# Side-chain fit on a helical histidine kinase domain

The target, a bacterial protein containing a histidine kinase dimerisation/phosphoacceptor domain, presents a long helical surface of greasy side chains interspersed with charged ones. The chemical problem is to cover that hydrocarbon without crowding it or stranding a charge away from water. The starting design is a 68-residue minibinder that lays two helices along this surface.

Target sequence: MKDMEVPRIGMEIRELVHSLNNKMMVIVGRTELALYTGRCGEDILKEVLATSKEVLGLIKKLGQLGRKLSEQEGRNGGSSGRIEGSVGQEDNCGGGVGEA

Starting binder: PTFLQILKRAAEQAKAVEELIKLLINKSGGKNPKIVRELREALKEQRAALNEFADDIDERFEKKRRRS

Predicted structure:
Amino acid sequence: MKDMEVPRIGMEIRELVHSLNNKMMVIVGRTELALYTGRCGEDILKEVLATSKEVLGLIKKLGQLGRKLSEQEGRNGGSSGRIEGSVGQEDNCGGGVGEA
Amino acid sequence: PTFLQILKRAAEQAKAVEELIKLLINKSGGKNPKIVRELREALKEQRAALNEFADDIDERFEKKRRRS
Repeated sequence: MKDMEVPRIGMEIRELVHSLNNKMMVIVGRTELALYTGRCGEDILKEVLATSKEVLGLIKKLGQLGRKLSEQEGRNGGSSGRIEGSVGQEDNCGGGVGEA
Repeated sequence: PTFLQILKRAAEQAKAVEELIKLLINKSGGKNPKIVRELREALKEQRAALNEFADDIDERFEKKRRRS
């Protein structure tokens, strides 16, 4: 389990970025709908606010993971190309993707 | 794509979303002032987090070679 620490952190970063992109797309869609329809009421503002708070949390988690990765093995260029070729490693290893 | 590229792209997208939220606030035309205030406060916190995040990325992952 320990020998998978760097790949696991990298996978969590990718999952957080994916979630971040999804949340940002919600904000874009709601905002563009409001601009197109001229309807900018309380319900759209509430949804955008709630989603913005989720985006903030994801950004903070990404910062924590980046710091954690740097402390683990950041000195030896741990993310400077060694991990670049590690694709297709998602063999349903745990399915714990949704637990983050 | 490297972790650094992934993280920078996420920061750029969040910055673009921040601009869209500003447009939404302007579109509200002064209605719903409590929600707008909360939105502005959330944007302020997001901007601070993005700035701190960008500094961490430049310092820890790019090794300050970006200036050359």

Every structure here, and every gain, loss or tie, is a computational estimate rather than a measurement. Swaps are made in the binder, and each variant is built on and compared with the running best.

## 1. A42V

Predicted affinity is much higher with A42V. Ala42, in the binder's second helix, only grazes the target's Leu49, whereas valine rests against target Ser52 and Lys53. Its extra methyl groups probably fill space that alanine leaves empty. Salt bridges also appear from binder Glu38 to target Lys53 and from binder Glu45 to target Lys60. This variant becomes the running best.

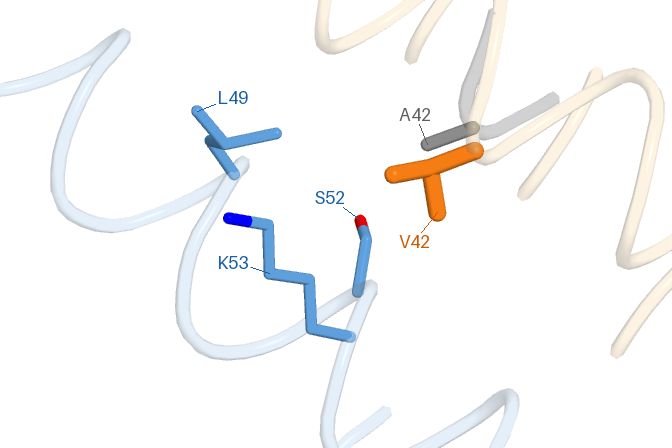
A42V beside Leu49, Ser52 and Lys53, with the old side chain gray, the new one orange and target residues blue. Here and below, any dashes link polar atoms that lie close in one sampled model; only those that persist from model to model count as bonds in the text.

## 2. L23Y and L39W

Together, L23Y and L39W make the binder far less likely to bind, by the model. Before the swaps, Leu23 in the first helix brushes the target's Leu35, and Leu39 in the second sits against target Val48 and Leu49. The variant has no reliable predicted placement, so its contacts cannot be read. Crowding by the rings is plausible, but the pair does not separate their effects. Both are dropped.

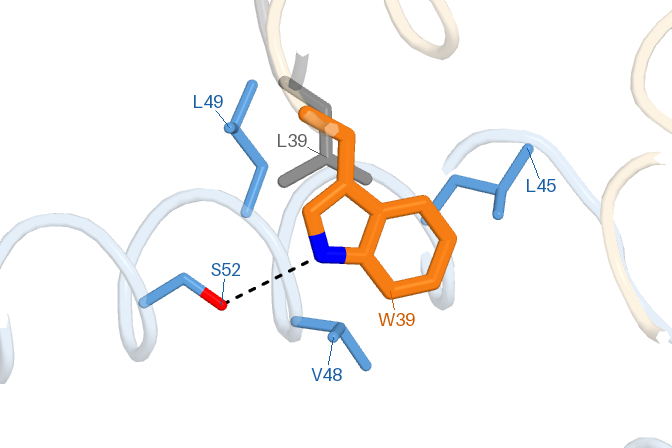
L39W with target Leu45, Val48, Leu49 and Ser52.

## 3. L23Y

With L23Y alone, computed binding goes down. Leucine's light touch on the target's Leu35 is lost, and the longer, more polar tyrosine finds no consistent partner. The loss is smaller than in variant 2, suggesting that Trp39 adds harm there, although it is never tested alone. Leu23 stays.

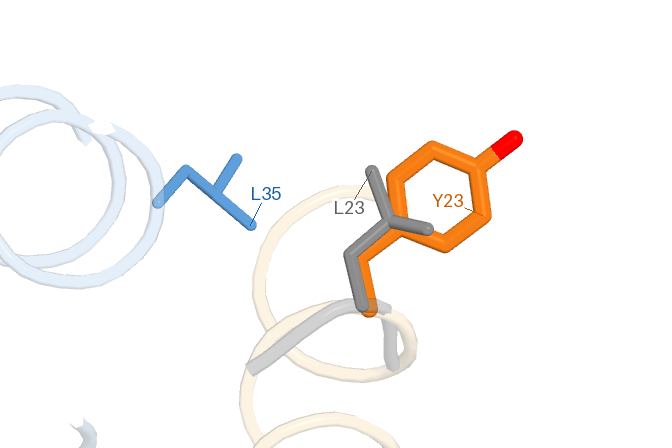
L23Y near target Leu35.

## 4. I35L

I35L leaves predicted affinity about the same. At this second-helix position, both isomers lie against the target's Glu42, Leu45 and Lys46. The patch seems to accept a medium hydrocarbon chain with either branching pattern. The running best keeps Ile35.

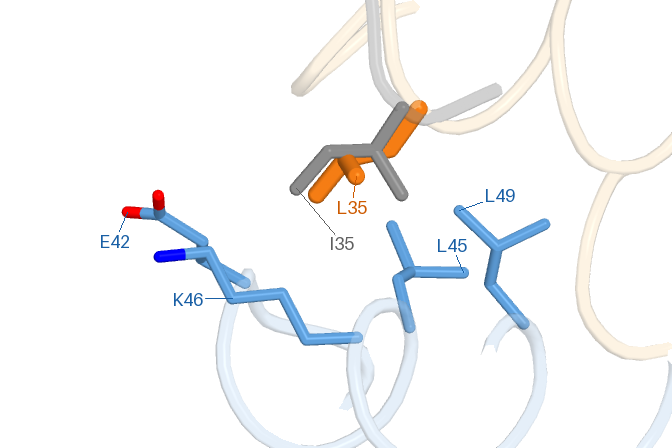
I35L among target Glu42, Leu45, Lys46 and Leu49.

## 5. L39I

Computed binding hardly moves with L39I. Isoleucine keeps the contact with the target's Leu49 and trades Val48 for Leu45. Binder Lys27 gains a contact with target Gly38, while the bridge from binder Glu38 to target Lys53 disappears. These changes may cancel or may each matter little. Leu39 is retained.

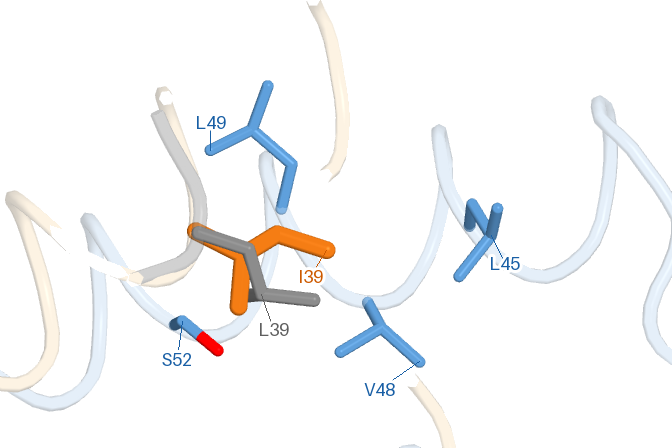
L39I with target Leu45, Val48, Leu49 and Ser52.

## 6. E38D

E38D is predicted to leave the complex about as stable as before. Aspartate, one methylene shorter, still touches the target's Leu49 but no longer pairs with its Lys53. As variant 5 also suggests, that bridge appears dispensable, perhaps because water competes well for both charges. Glu38 remains.

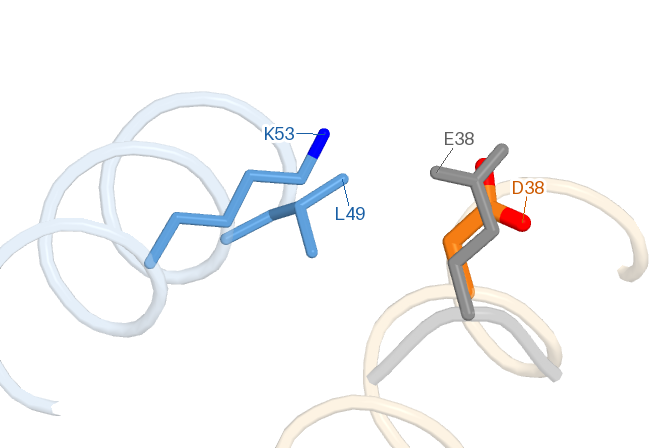
E38D beside target Leu49 and Lys53.

## 7. F3V

The F3V variant is more likely to bind, by the model. Phe3, near the start of the first helix, leans on the target's Gly10 and Arg14, while valine meets target Ile13. Target Arg14 now makes a hydrogen bond to the backbone of binder Pro1 and contacts binder Ile6. Removing the ring may let this end of the helix settle more closely. The new running best carries Val3 and Val42.

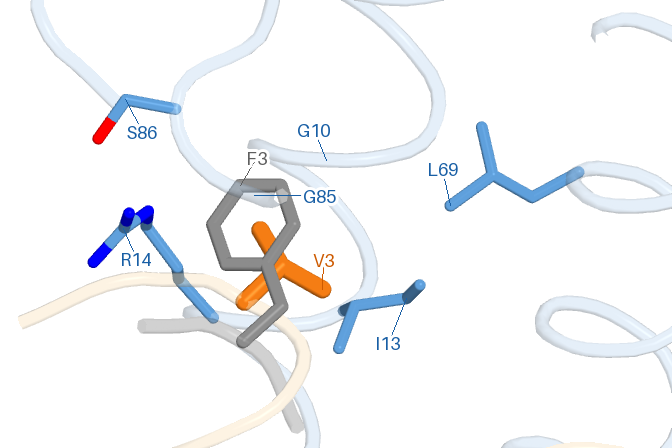
F3V with nearby target residues, including Gly10, Ile13, Arg14 and Leu69.

## 8. E45K and F61E

Combining E45K and F61E makes little difference to predicted affinity. In the second helix, Lys45 keeps glutamate's contact with the target's Leu56, presumably through its hydrocarbon stem, but cannot form the salt bridge to target Lys60. Glu61 gives up phenylalanine's contact with target Leu69, and binder Arg60 gains a hydrogen bond to target Ser70. Neither lost contact looks essential, though compensation is possible. Neither swap is kept.

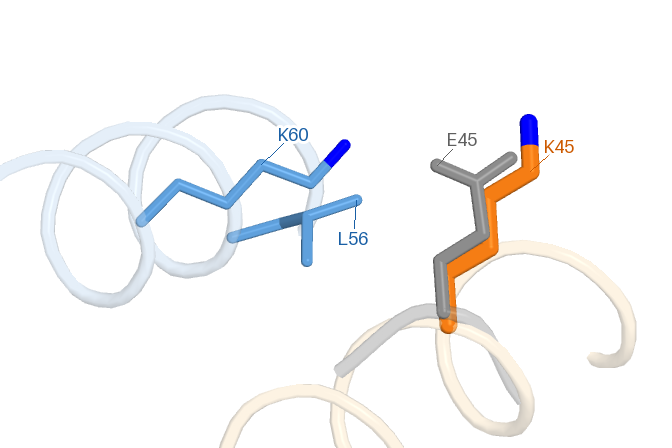
E45K beside target Leu56 and Lys60.

## 9. Q13N

By the model, Q13N is about as likely to bind as the running best. Glutamine and the shorter asparagine both touch the target's Met24 from the first helix, so the extra reach seems unnecessary. Gln13 stays.

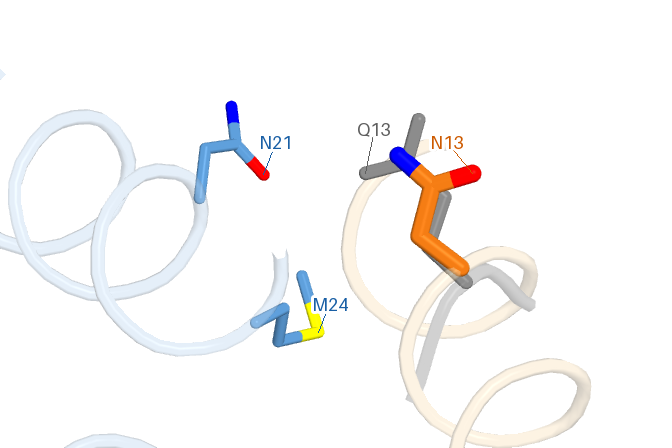
Q13N near target Asn21 and Met24.

## 10. F53L and D56L

The pair F53L and D56L is predicted to stabilize the complex. Late in the second helix, Phe53 covers the target's Leu62 and Gly63, which Leu53 only skims. Leu56 replaces aspartate's salt bridge to target Arg67 with packing against that residue and target Gly66. Binder Arg60 loses its contact with target Ser70.

Glycine leaves the helix backbone exposed and arginine has a hydrocarbon stem, so together they could make a good seat for leucine. Neither swap is isolated, however, and the credit belongs to the pair. Both join the running best.

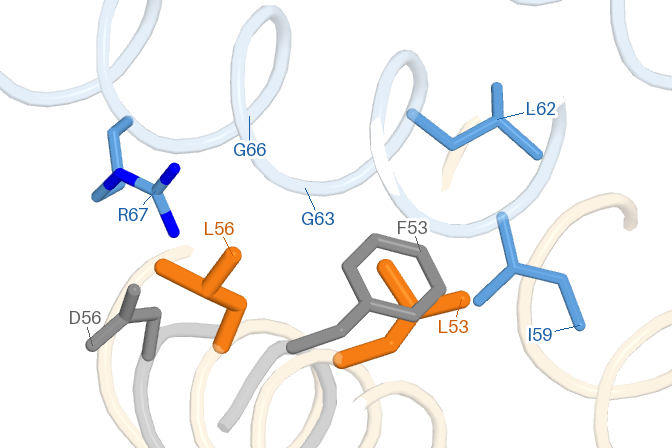
F53L and D56L along target Ile59, Leu62, Gly63, Gly66 and Arg67.

## 11. Q46I

Predicted affinity holds roughly steady with Q46I. Gln46, in the second helix, touches the target's Ile59. Isoleucine meets target Leu56 instead, while binder Val42 loses its own contact with that leucine. The added hydrocarbon seems to redistribute packing more than extend it. Gln46 is retained.

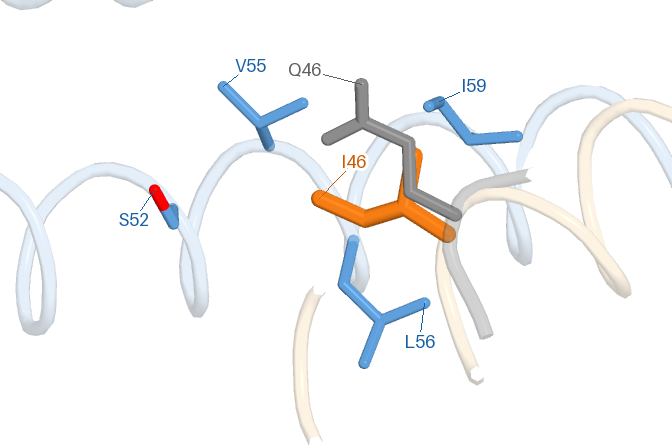
Q46I with target Ser52, Val55, Leu56 and Ile59.

## 12. Q13W and E38L

With Q13W and E38L, computed binding goes down sharply. Where Gln13 touches the target's Met24, tryptophan spreads across target Asn21, Met24, Met25 and Val28. Position 38 leaves target Leu49 and the Lys53 bridge for target Glu42, Leu45 and Lys46. The binder shifts, and its Pro1, Val3 and Ile6 lose their contacts with target Ile13 and Arg14.

Broader local contact need not mean a better overall fit. The lost bridge is an unlikely sole cause, given variant 6, but neither swap can be singled out. Both are discarded.

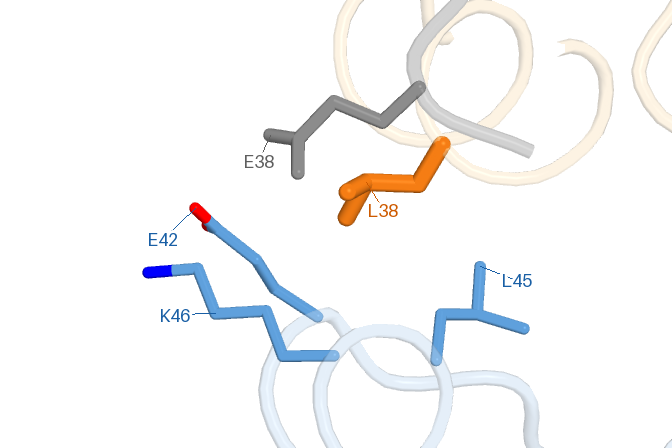
E38L with target Glu42, Leu45 and Lys46, the old binder overlaid on the new pose.

## 13. E59R

E59R has little effect on computed binding. Neither glutamate nor arginine makes lasting contact with the target from this second-helix position, which probably explains why reversing the charge is tolerated. Far away, binder Lys27 loses touch with target Cys40, for no evident reason. Glu59 remains.

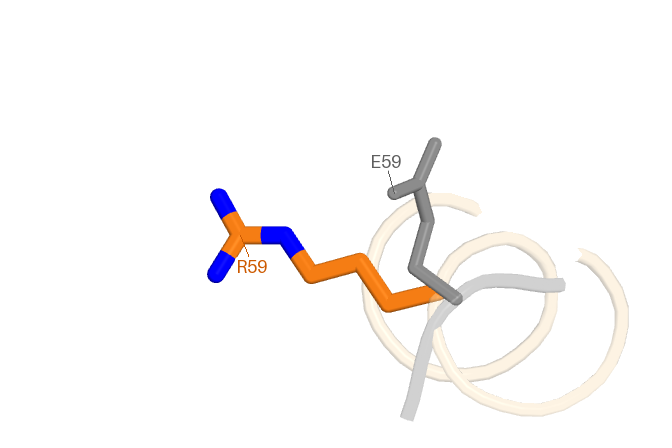
E59R, with no target residue close enough to be drawn.

## 14. I21L

For I21L, predicted affinity is essentially unchanged. Ile21 reaches from the first helix to both Ile27 and Val48 of the target, whereas leucine keeps only Ile27. A nonpolar contact there may be enough. The running best keeps Ile21.

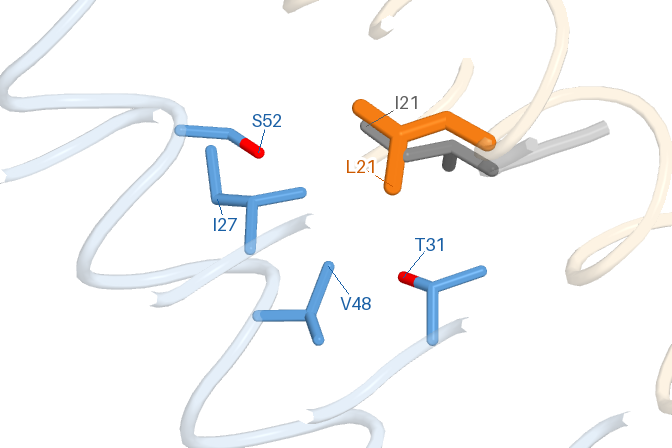
I21L among target Ile27, Thr31, Val48 and Ser52.

## 15. L50I

L50I is predicted neither to stabilize nor to destabilize the complex appreciably. Both isomers meet the target's Ile59 from the second helix, apparently offering equivalent hydrocarbon cover. Leu50 stays.

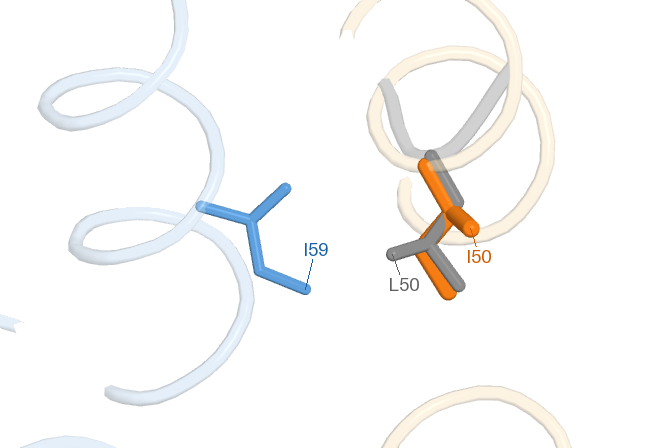
L50I beside target Ile59.

## 16. L24W

Computed binding stays about level with L24W. Leu24, in the first helix, nestles among the target's Thr31, Cys40, Leu45 and Val48. Tryptophan keeps Cys40 and Leu45 but exchanges the others for target Gly41 and Glu42, and the binder shifts.

Binder Pro1, Val3 and Ile6 lose their hold on target Ile13 and Arg14. Instead, Ile6 meets target Leu20 and Met24, and binder Arg9 hydrogen-bonds to target Asn21. These new contacts may offset the losses, so a shifted pose is not necessarily a poorer one. The swap is not kept.

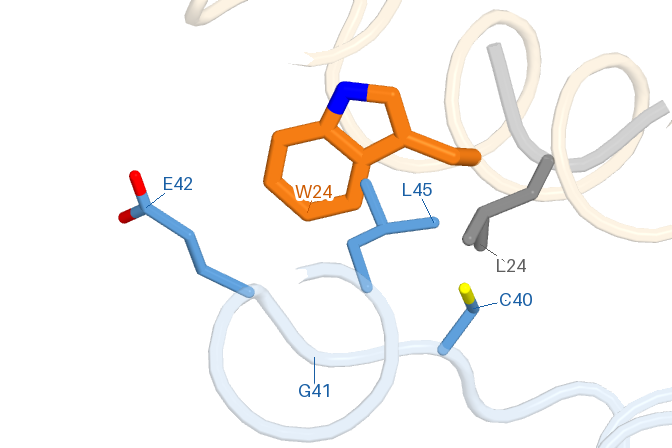
L24W with target Cys40, Gly41, Glu42 and Leu45, the old binder overlaid on the new pose.

## The resulting design

The overall best is variant 10, carrying F3V, A42V, F53L and D56L. Its predicted affinity is much higher than that of the starting design, and its interface is modelled with confidence.

Final binder: PTVLQILKRAAEQAKAVEELIKLLINKSGGKNPKIVRELREVLKEQRAALNELADLIDERFEKKRRRS

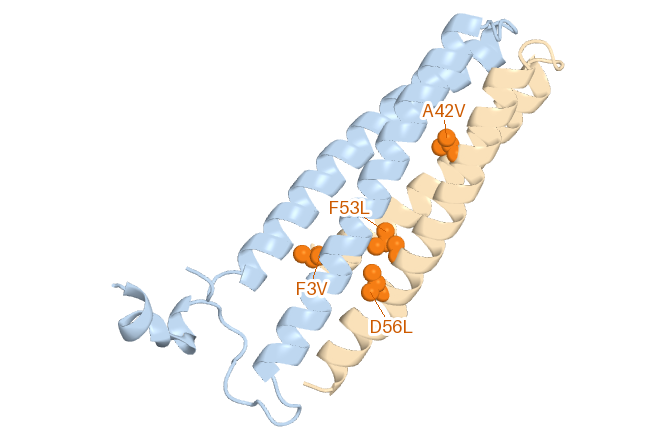
The whole final complex, with the target pale blue, the binder pale orange and side chains that differ from the start as orange spheres.

## What this target wants

The predictions favor a long strip of modestly sized nonpolar side chains. On the binder's first helix, Ile6, Leu7, Ala10, Val17 and Leu20 cover target residues including Ile13, Val17, Met24, Ile27 and Val28, although these binder positions are not varied. Binder Ile21, Leu24, Ile35, Leu39 and Leu50 continue the strip over target Ile27, Leu45, Val48, Leu49 and Ile59. Leucine and isoleucine perform alike at binder positions 21, 35, 39 and 50.

The computed gains come from valine at binder position 42, against target Ser52 and Lys53, valine at position 3, beside target Ile13, and leucines introduced together at 53 and 56, toward target Leu62 through Arg67. The salt bridges from binder positions 38 and 45 appear optional, position 13 accepts either amide, and position 59 accepts either charge.

The model argues against tyrosine at binder position 23, especially with tryptophan at 39, and against combining Trp13 with Leu38. Tryptophan at 24 is tolerated but shifts the pose for no predicted gain. Overall, the predictions favor compact aliphatic side chains over added aromatic bulk.